Side-chain replacements in a nanobody against the toxin HigB-2

The nanobody covered a largely helical surface of HigB-2, a toxin from Enterobacterales. Helices from both ends of the target chain and a few neighbouring strands formed a patch that mixed aliphatic and aromatic side chains with charged ones.

Target sequence: MLHFIETPIFERWINDLLTPDEYQKFQAHLLTDPTAGPTISHTGGCRKIRWALPAKGKSGGIRVIYYYLTTDGEIHLLYAYPKSEQENLTDAQKAVMKKFAELIEAAK

Starting nanobody: DVQLVESGGGLVQPGGSLRLSCAASGFTIRDAVMSWFRQAPGKEREFIGAIYSRSGRTYYAVSEKGRFTISRDNSKNTLYLQMNSLRPEDTAVYYCAALTGYREGGTTILAEYWGQGTLVTVSS

Here is the predicted structure of the unmutated complex.
Amino acid sequence: MLHFIETPIFERWINDLLTPDEYQKFQAHLLTDPTAGPTISHTGGCRKIRWALPAKGKSGGIRVIYYYLTTDGEIHLLYAYPKSEQENLTDAQKAVMKKFAELIEAAK
Amino acid sequence: DVQLVESGGGLVQPGGSLRLSCAASGFTIRDAVMSWFRQAPGKEREFIGAIYSRSGRTYYAVSEKGRFTISRDNSKNTLYLQMNSLRPEDTAVYYCAALTGYREGGTTILAEYWGQGTLVTVSS
């Protein structure tokens, strides 16, 4: 059974980006295919998924950065940001995402 | 300025207990992924566990077998590691670490911070 685990960083930001109902729909989508987001190079296997907000049209989309720990069925939700903030992670952001991935792997 | 300061280390006999503290300043620990690591002489730094989410969900390395407990006191901005049934192989420098995020100019800055460590020696 797949489980969501949210970092405090993600929790803080997701509340600014999605209503509870929108977030539930995002979670349901990701549960159908945890590998839907392609991996991001230099992050130790973190993934980015683009999420459109149908009620707000295509301009209201967000990006969610996550790590899928396949052995435990865990989806670690690491960071989220609006489409308008940036297109790709910076090298500094990728380095921190890699540290998240290493922490997650070390715990298993 | 971000600072993490570990305390509570010392000499303890096998089978004993210690409680380590990590006092944080410059950020709110509830908003960070807080973790404990240790490093024995000549060995790689080893993950012990972390406390995730605002609810305080904890996450432990499999090897700890329930002897160690991570907790926090958000009102004191302090992370704890309770260690029980200590063994000589638990001798190490114990580190507190934080993964944080801040927004600056519409961009998120993600950062990693480490304390300087506190030595635990388990010996008869």

All structures and binding effects described here were computed, and would need to be confirmed by experiment. Residues are numbered sequentially along each chain, without an antibody numbering scheme. Each variant was made from the best design so far, called the baseline.

The form of the binder carrying Ala32→Met in CDR1 and Ala50→Lys in CDR2 was predicted to grip the target far less tightly. The alanines had only grazed target Pro8 and Leu103, respectively, and the variant could not be placed reliably. Larger side chains may have lacked room, and lysine would have brought a charge to a hydrophobic surface.

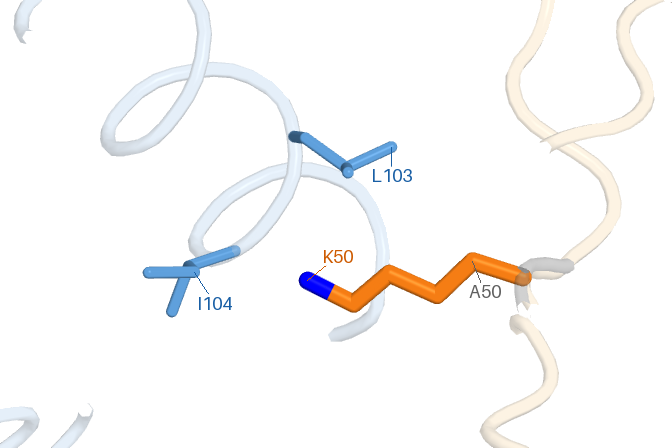
Ala50→Lys laid onto the earlier pose, with the old side chain in gray, the new one in orange, and target Leu103 and Ile104 in blue. Dashes in these pictures mark polar contacts in a single prediction; only those that persist from model to model count as bonds in the text.

As a result of Arg54→Pro in CDR2, predicted affinity decreased. The arginine had lain against target Glu11 and Arg12, forming a salt bridge with the glutamate. No convincing pose emerged with proline, which cannot supply that charge and may also have distorted the loop.

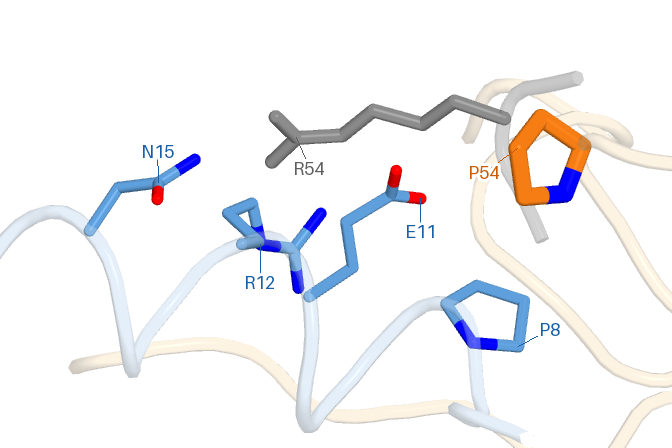
Arg54→Pro beside target Pro8, Glu11, Arg12 and Asn15.

The binder was next modified through Tyr52→Phe in CDR2 and Thr108→Ser in CDR3, and its computed affinity held about steady. Where tyrosine had rested on target Ile5, phenylalanine met Leu103 and Ile104. Serine preserved threonine's packing against target Trp13 and Tyr79 and its hydrogen bonds to Tyr79, Glu85 and Gln93. The tyrosine hydroxyl and threonine methyl seemed dispensable in this setting, and the baseline stayed as it was.

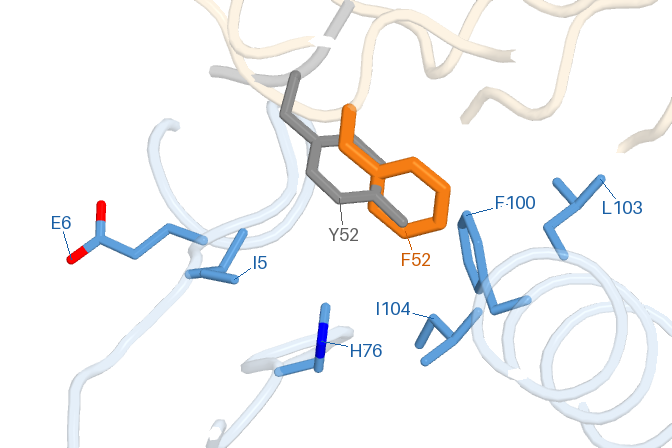
Tyr52→Phe among target Ile5, His76, Leu103 and Ile104.

Incorporating Tyr52→Ala together with Arg103→Thr in CDR3 sharply reduced modelled affinity. The pair removed both the ring lying on target Ile5 and an arginine that had leaned on target Trp13 and paired with Glu85. Either loss could have mattered, and there was no dependable model of the complex to tell them apart.

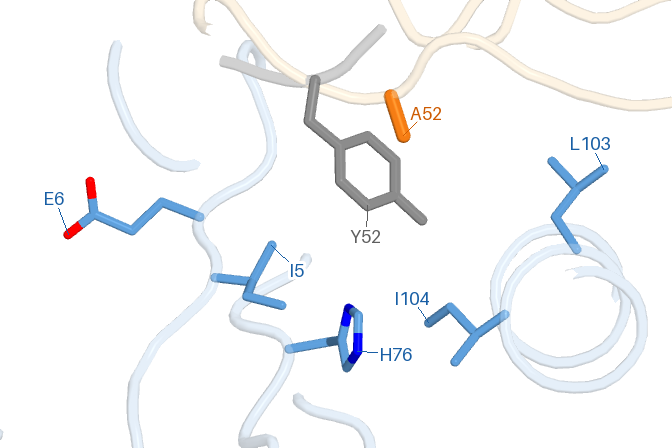
Tyr52→Ala near target Ile5, His76, Leu103 and Ile104.

Introducing Arg54→Ile along with Leu99→Lys in CDR3 greatly decreased the binder's predicted affinity. Its placement became uncertain, but isoleucine could not have kept the salt bridge to target Glu11. Binder Leu99 had sat against target Phe100, where a lysine would probably pay heavily for shedding its water.

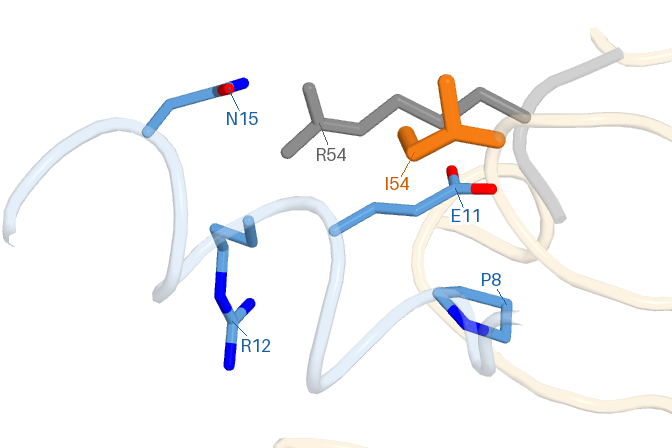
Arg54→Ile laid onto the earlier pose, beside target Glu11 and Arg12.

Ser53→Tyr and Tyr59→Arg, both in CDR2, were expected to weaken the complex. The serine had only brushed target Glu6, Pro8 and Glu11, whereas the tyrosine had packed against target His76 and Ala107. With no trustworthy pose for the variant, crowding at binder position 53 and loss of aromatic packing at 59 both remained plausible causes.

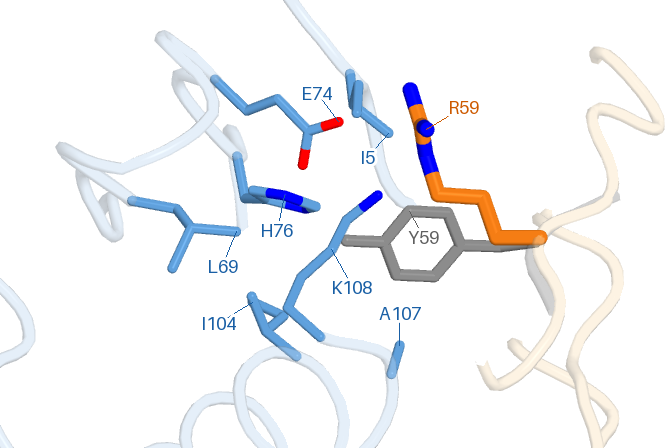
Tyr59→Arg laid onto the earlier pose, near target Ile5, His76, Ile104 and Ala107.

The form with Tyr52→His and Leu99→Pro was predicted to hold the target much more loosely. The original residues had covered target Ile5 and Phe100, respectively, and no clear binding mode survived their replacement. Histidine is smaller and more polar than tyrosine, while proline lacks leucine's reach and restricts the backbone, so both hydrophobic contacts may have suffered.

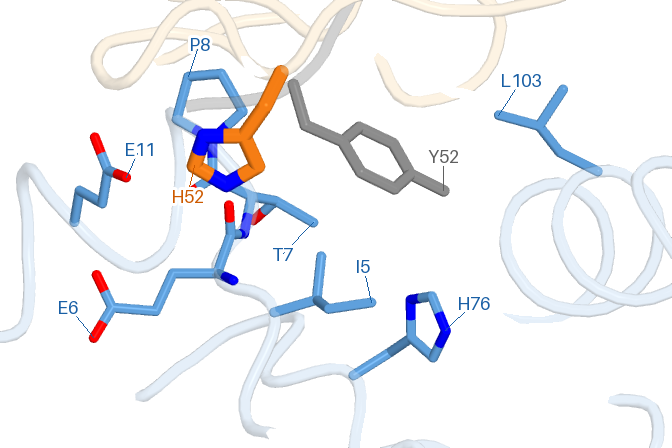
Tyr52→His laid onto the earlier pose, near target Ile5, Thr7, His76 and Leu103.

As a result of Val33→Tyr in CDR1 and Glu112→Gln in CDR3, computed affinity dropped steeply. The valine had touched target Phe100 and the glutamate had lain along target Lys99. The variant's geometry was unresolved, but tyrosine may have been too large for the valine's space, and glutamine gave up a negative charge next to the lysine.

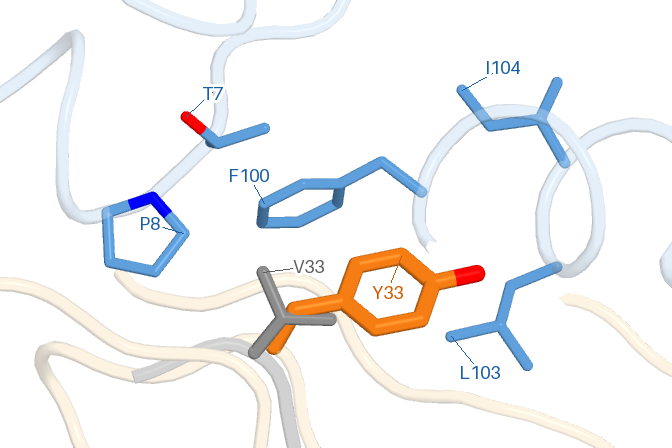
Val33→Tyr beside target Thr7, Pro8, Phe100 and Leu103.

The binder was then modified through Leu99→Val alone, and its predicted affinity fell. Leucine had reached target Phe100, while the valine variant gave no reliable pose. Since valine is also nonpolar but a carbon shorter, the result suggested that this position needed reach as well as hydrophobic character.

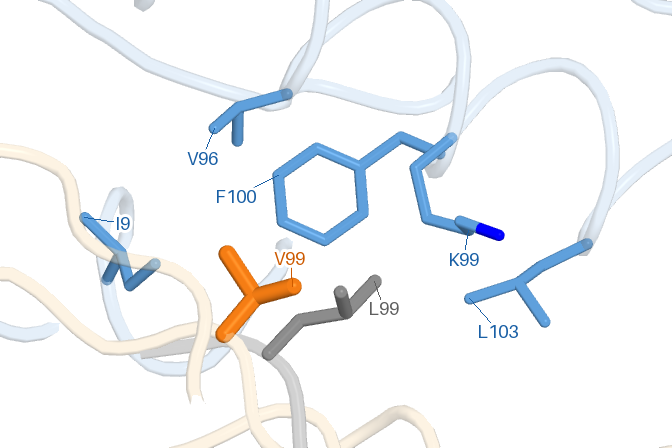
Binder Leu99→Val among target Ile9, Val96, Lys99 and Phe100.

Incorporating Arg57→Thr in CDR2 did not appreciably alter modelled affinity. Arginine had rested on target Ile5, and threonine made no lasting contact. Binder Tyr59 now reached Ile5, however, which may have made up the difference. The starting design remained the baseline.

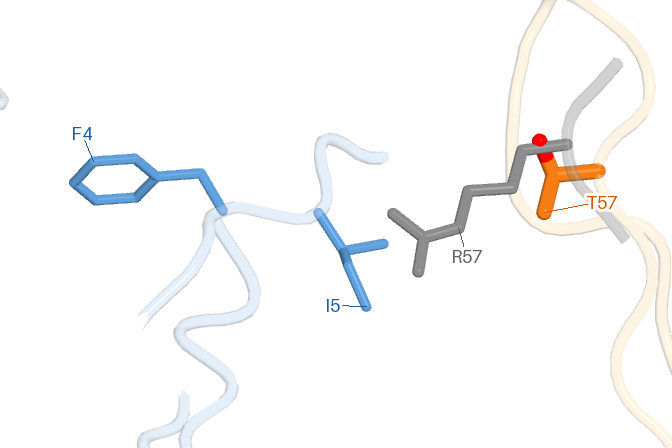
Arg57→Thr next to target Phe4 and Ile5.

Introducing Arg30→Tyr in CDR1 and Gly101→Ala in CDR3 increased the binder's predicted affinity. Position 30 only skimmed target Pro8 before and after. Glycine had made a backbone hydrogen bond to target Arg12, whereas alanine packed against target Ile9, and binder Leu110 traded Ile9 for target Tyr79. The added methyl may have filled a small hydrophobic gap, although neither replacement was tested alone. Both were carried into the new baseline.

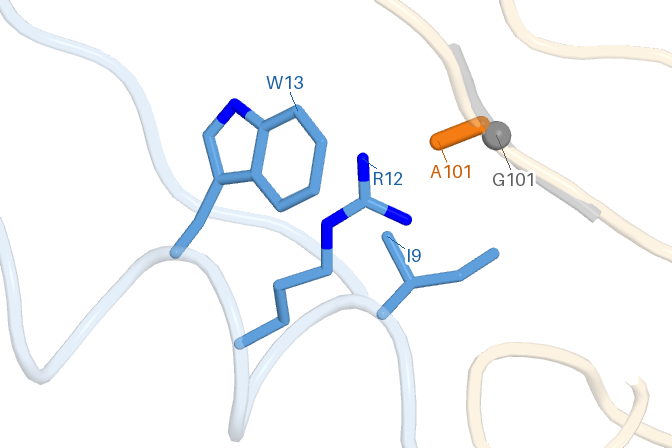
Gly101→Ala beside target Ile9, Arg12 and Trp13.

Leu99→Ile and Thr108→His were expected to strengthen the complex, and both joined the baseline. Leucine had been touching target Lys99 and Phe100; isoleucine kept Phe100 and engaged the nonpolar Ile9 and Val96. Histidine gave up threonine's hydrogen bonds to target Trp13, Tyr79 and Gln93, but stayed bonded to Glu85 and packed against Trp13, Pro82 and Glu85.

Elsewhere, binder Arg54 and Arg57 gained salt bridges to target Glu11 and Glu74, respectively, while binder Arg103 lost its bridge to Glu85. A closer fit of CDR3 plausibly outweighed the lost polar contacts, with the credit belonging to the pair.

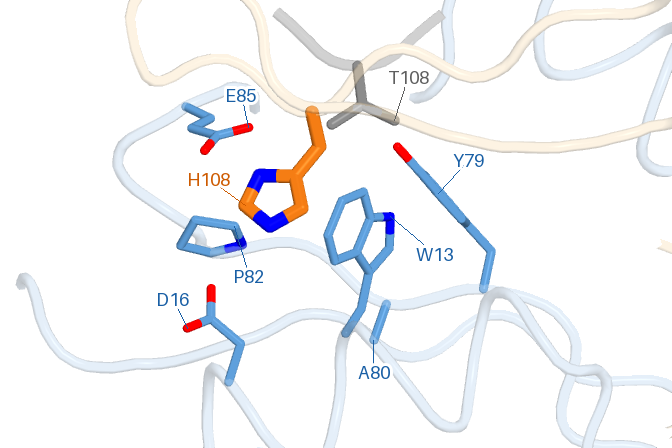
Thr108→His among target Trp13, Asp16, Tyr79, Pro82 and Glu85.

The Ser53→Asp form of the binder was predicted to grip the target far more tightly, and it became the baseline. Local contacts did not explain this: serine had hardly reached target Glu6 and Pro8, and aspartate was similarly marginal against these and Ile5. Farther away, binder Tyr59 gained packing with target Ile104 and binder His108 a hydrogen bond to target Asp16, while contacts with target Ala106 and Glu74 lapsed. The effect may have been indirect, perhaps through the shape of CDR2.

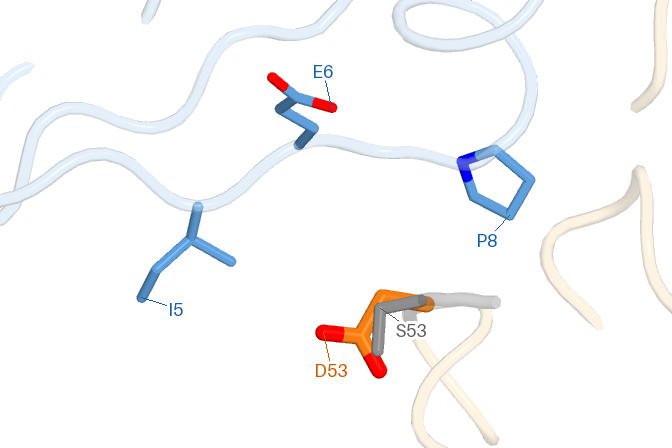
Ser53→Asp near target Ile5, Glu6 and Pro8.

As a result of Tyr52→Phe and Ile99→Ala, modelled affinity decreased greatly. By now binder Tyr52 lay among target Ile5, Thr7, His76, Leu103 and Ile104, with a hydrogen bond to His76, and binder Ile99 covered target Val96 and Phe100. The variant could not be positioned with confidence. The earlier tolerance of phenylalanine and the cost of shortening position 99 cast suspicion on the alanine, though the tyrosine hydroxyl may have come to matter too.

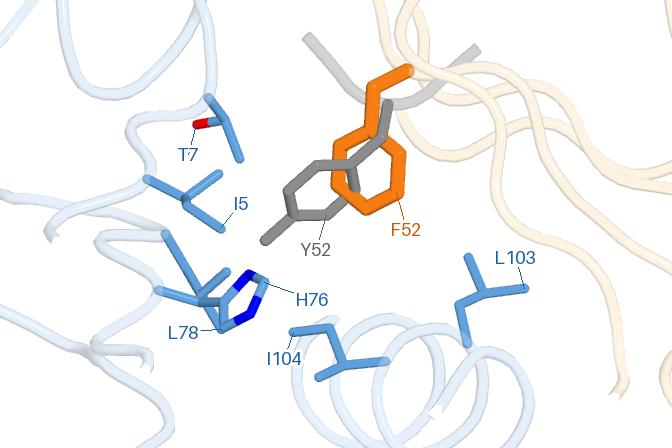
Tyr52→Phe among target Ile5, Thr7, His76, Leu78, Leu103 and Ile104.

The binder was modified through two reversions, Ala101→Gly and His108→Thr, and its computed affinity fell sharply. Glycine kept the backbone hydrogen bond to target Arg12 that alanine made in this baseline, but lost the packing against Ile9 and Trp13. Threonine recovered its bonds to target Tyr79 and Gln93 while giving up Asp16 and Pro82. Salt bridges gained elsewhere did not rescue the variant, which suggested that a snug fit around target Trp13 counted for more.

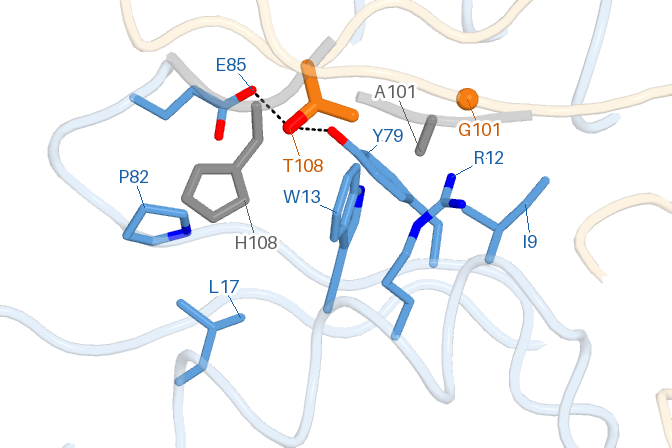
His108→Thr and Ala101→Gly near target Ile9, Arg12, Trp13, Pro82 and Glu85.

Incorporating Ile99→Leu and His108→Ile markedly reduced predicted affinity. Leucine kept target Phe100 but exchanged Val96 for Lys99. Isoleucine at binder position 108 lay against target Trp13 and Tyr79 with a backbone bond to Gln93, but histidine's hydrogen bonds to Asp16 and Glu85 were gone. Binder Arg54 also lost its salt bridge, and binder Tyr59 left target Leu103 and Ile104, so the disturbance apparently spread to CDR2.

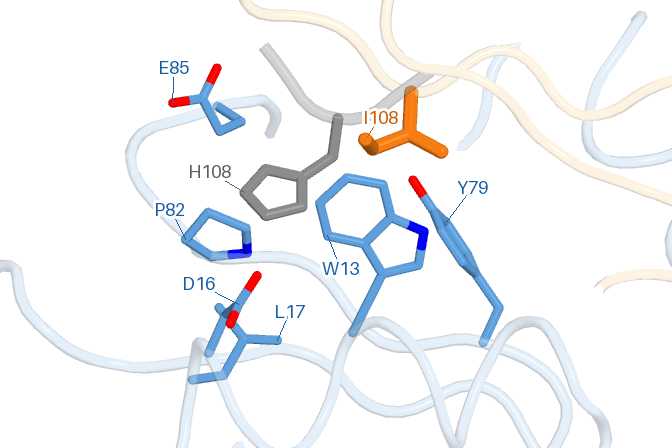
His108→Ile beside target Trp13, Asp16, Tyr79 and Glu85.

Ser35→Tyr in CDR1 and His108→Phe were expected to weaken the complex severely. Position 35 stayed marginal, brushing target Leu103 as serine and Lys99 as tyrosine. Phenylalanine reproduced histidine's packing against target Trp13, Pro82 and Glu85 without its hydrogen bonds, hinting that a ring alone was insufficient. Yet binder Ala50, Tyr52 and Tyr59 all lost contact with target Leu103, so the bulky new tyrosine may have shared the blame.

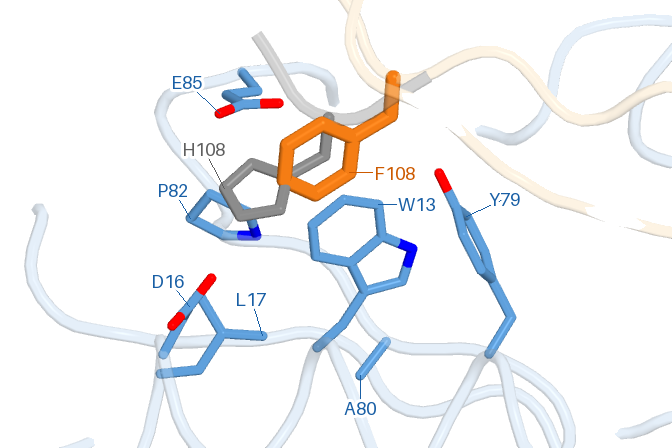
His108→Phe beside target Trp13, Asp16, Pro82 and Glu85.

The His108→Pro form of the binder was predicted to grip the target far less tightly. Histidine's contacts with target Trp13, Asp16, Pro82 and Glu85 gave way to just a backbone hydrogen bond to Gln93. Binder Arg103 also lost a salt bridge to target Asp16, and binder Arg54 came close to the like charge of target Arg12. This lone replacement showed how sensitive position 108 was, probably through both its side-chain contacts and its influence on the loop.

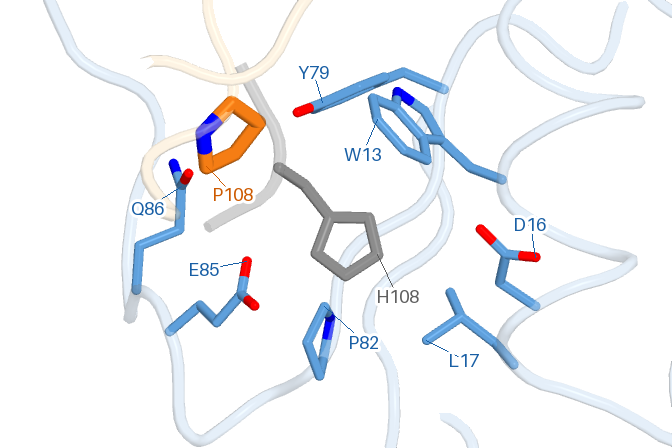
His108→Pro beside target Trp13, Asp16, Pro82 and Glu85.

The best design overall was the baseline established by Ser53→Asp, which also carried Arg30→Tyr, Leu99→Ile, Gly101→Ala and Thr108→His. It was predicted to bind far better than the starting nanobody, and its interface was modelled with confidence.

Final nanobody: DVQLVESGGGLVQPGGSLRLSCAASGFTIYDAVMSWFRQAPGKEREFIGAIYDRSGRTYYAVSEKGRFTISRDNSKNTLYLQMNSLRPEDTAVYYCAAITAYREGGTHILAEYWGQGTLVTVSS

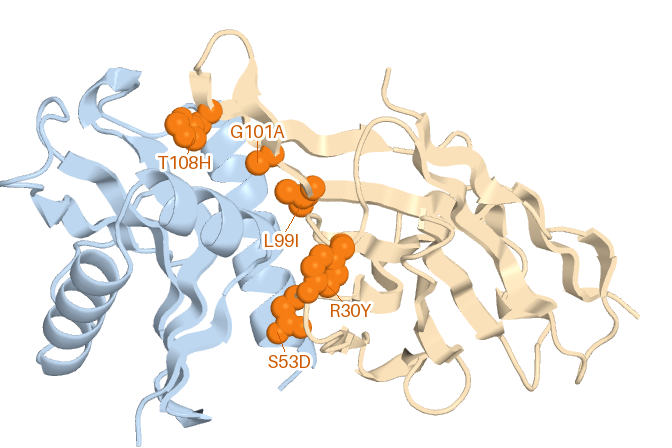
The whole final complex, with the target in pale blue, the binder in pale orange and the side chains that differ from the start as orange spheres.

Taken together, the predictions favored a binder that covered the target's hydrophobic Val96, Phe100, Leu103 and Ile104 with closely fitting side chains. On the binder, this meant an aliphatic residue of isoleucine's size at 99, compact Val33 and Ala50, and aromatic rings at 52, 59 and framework position 47. Around target Ile9 and Trp13, they favored binder Ala101 and Leu110, together with a histidine at 108 that could both pack and hydrogen-bond to target Asp16 and Glu85. Binder Arg54, Arg103 and Glu112 supplied charges complementary to target Glu11, Asp16 and Lys99, respectively. Aspartate at binder position 53 was strongly favored despite little direct contact, while position 57 tolerated threonine.

The clearest things to avoid in these predictions were proline at binder position 54 or 108 and a shortened side chain at 99. Paired replacements also argued, less directly, against extra bulk at 32, 33, 35 or 50, a charge at 99, loss of the ring at 52, and a purely nonpolar residue at 108.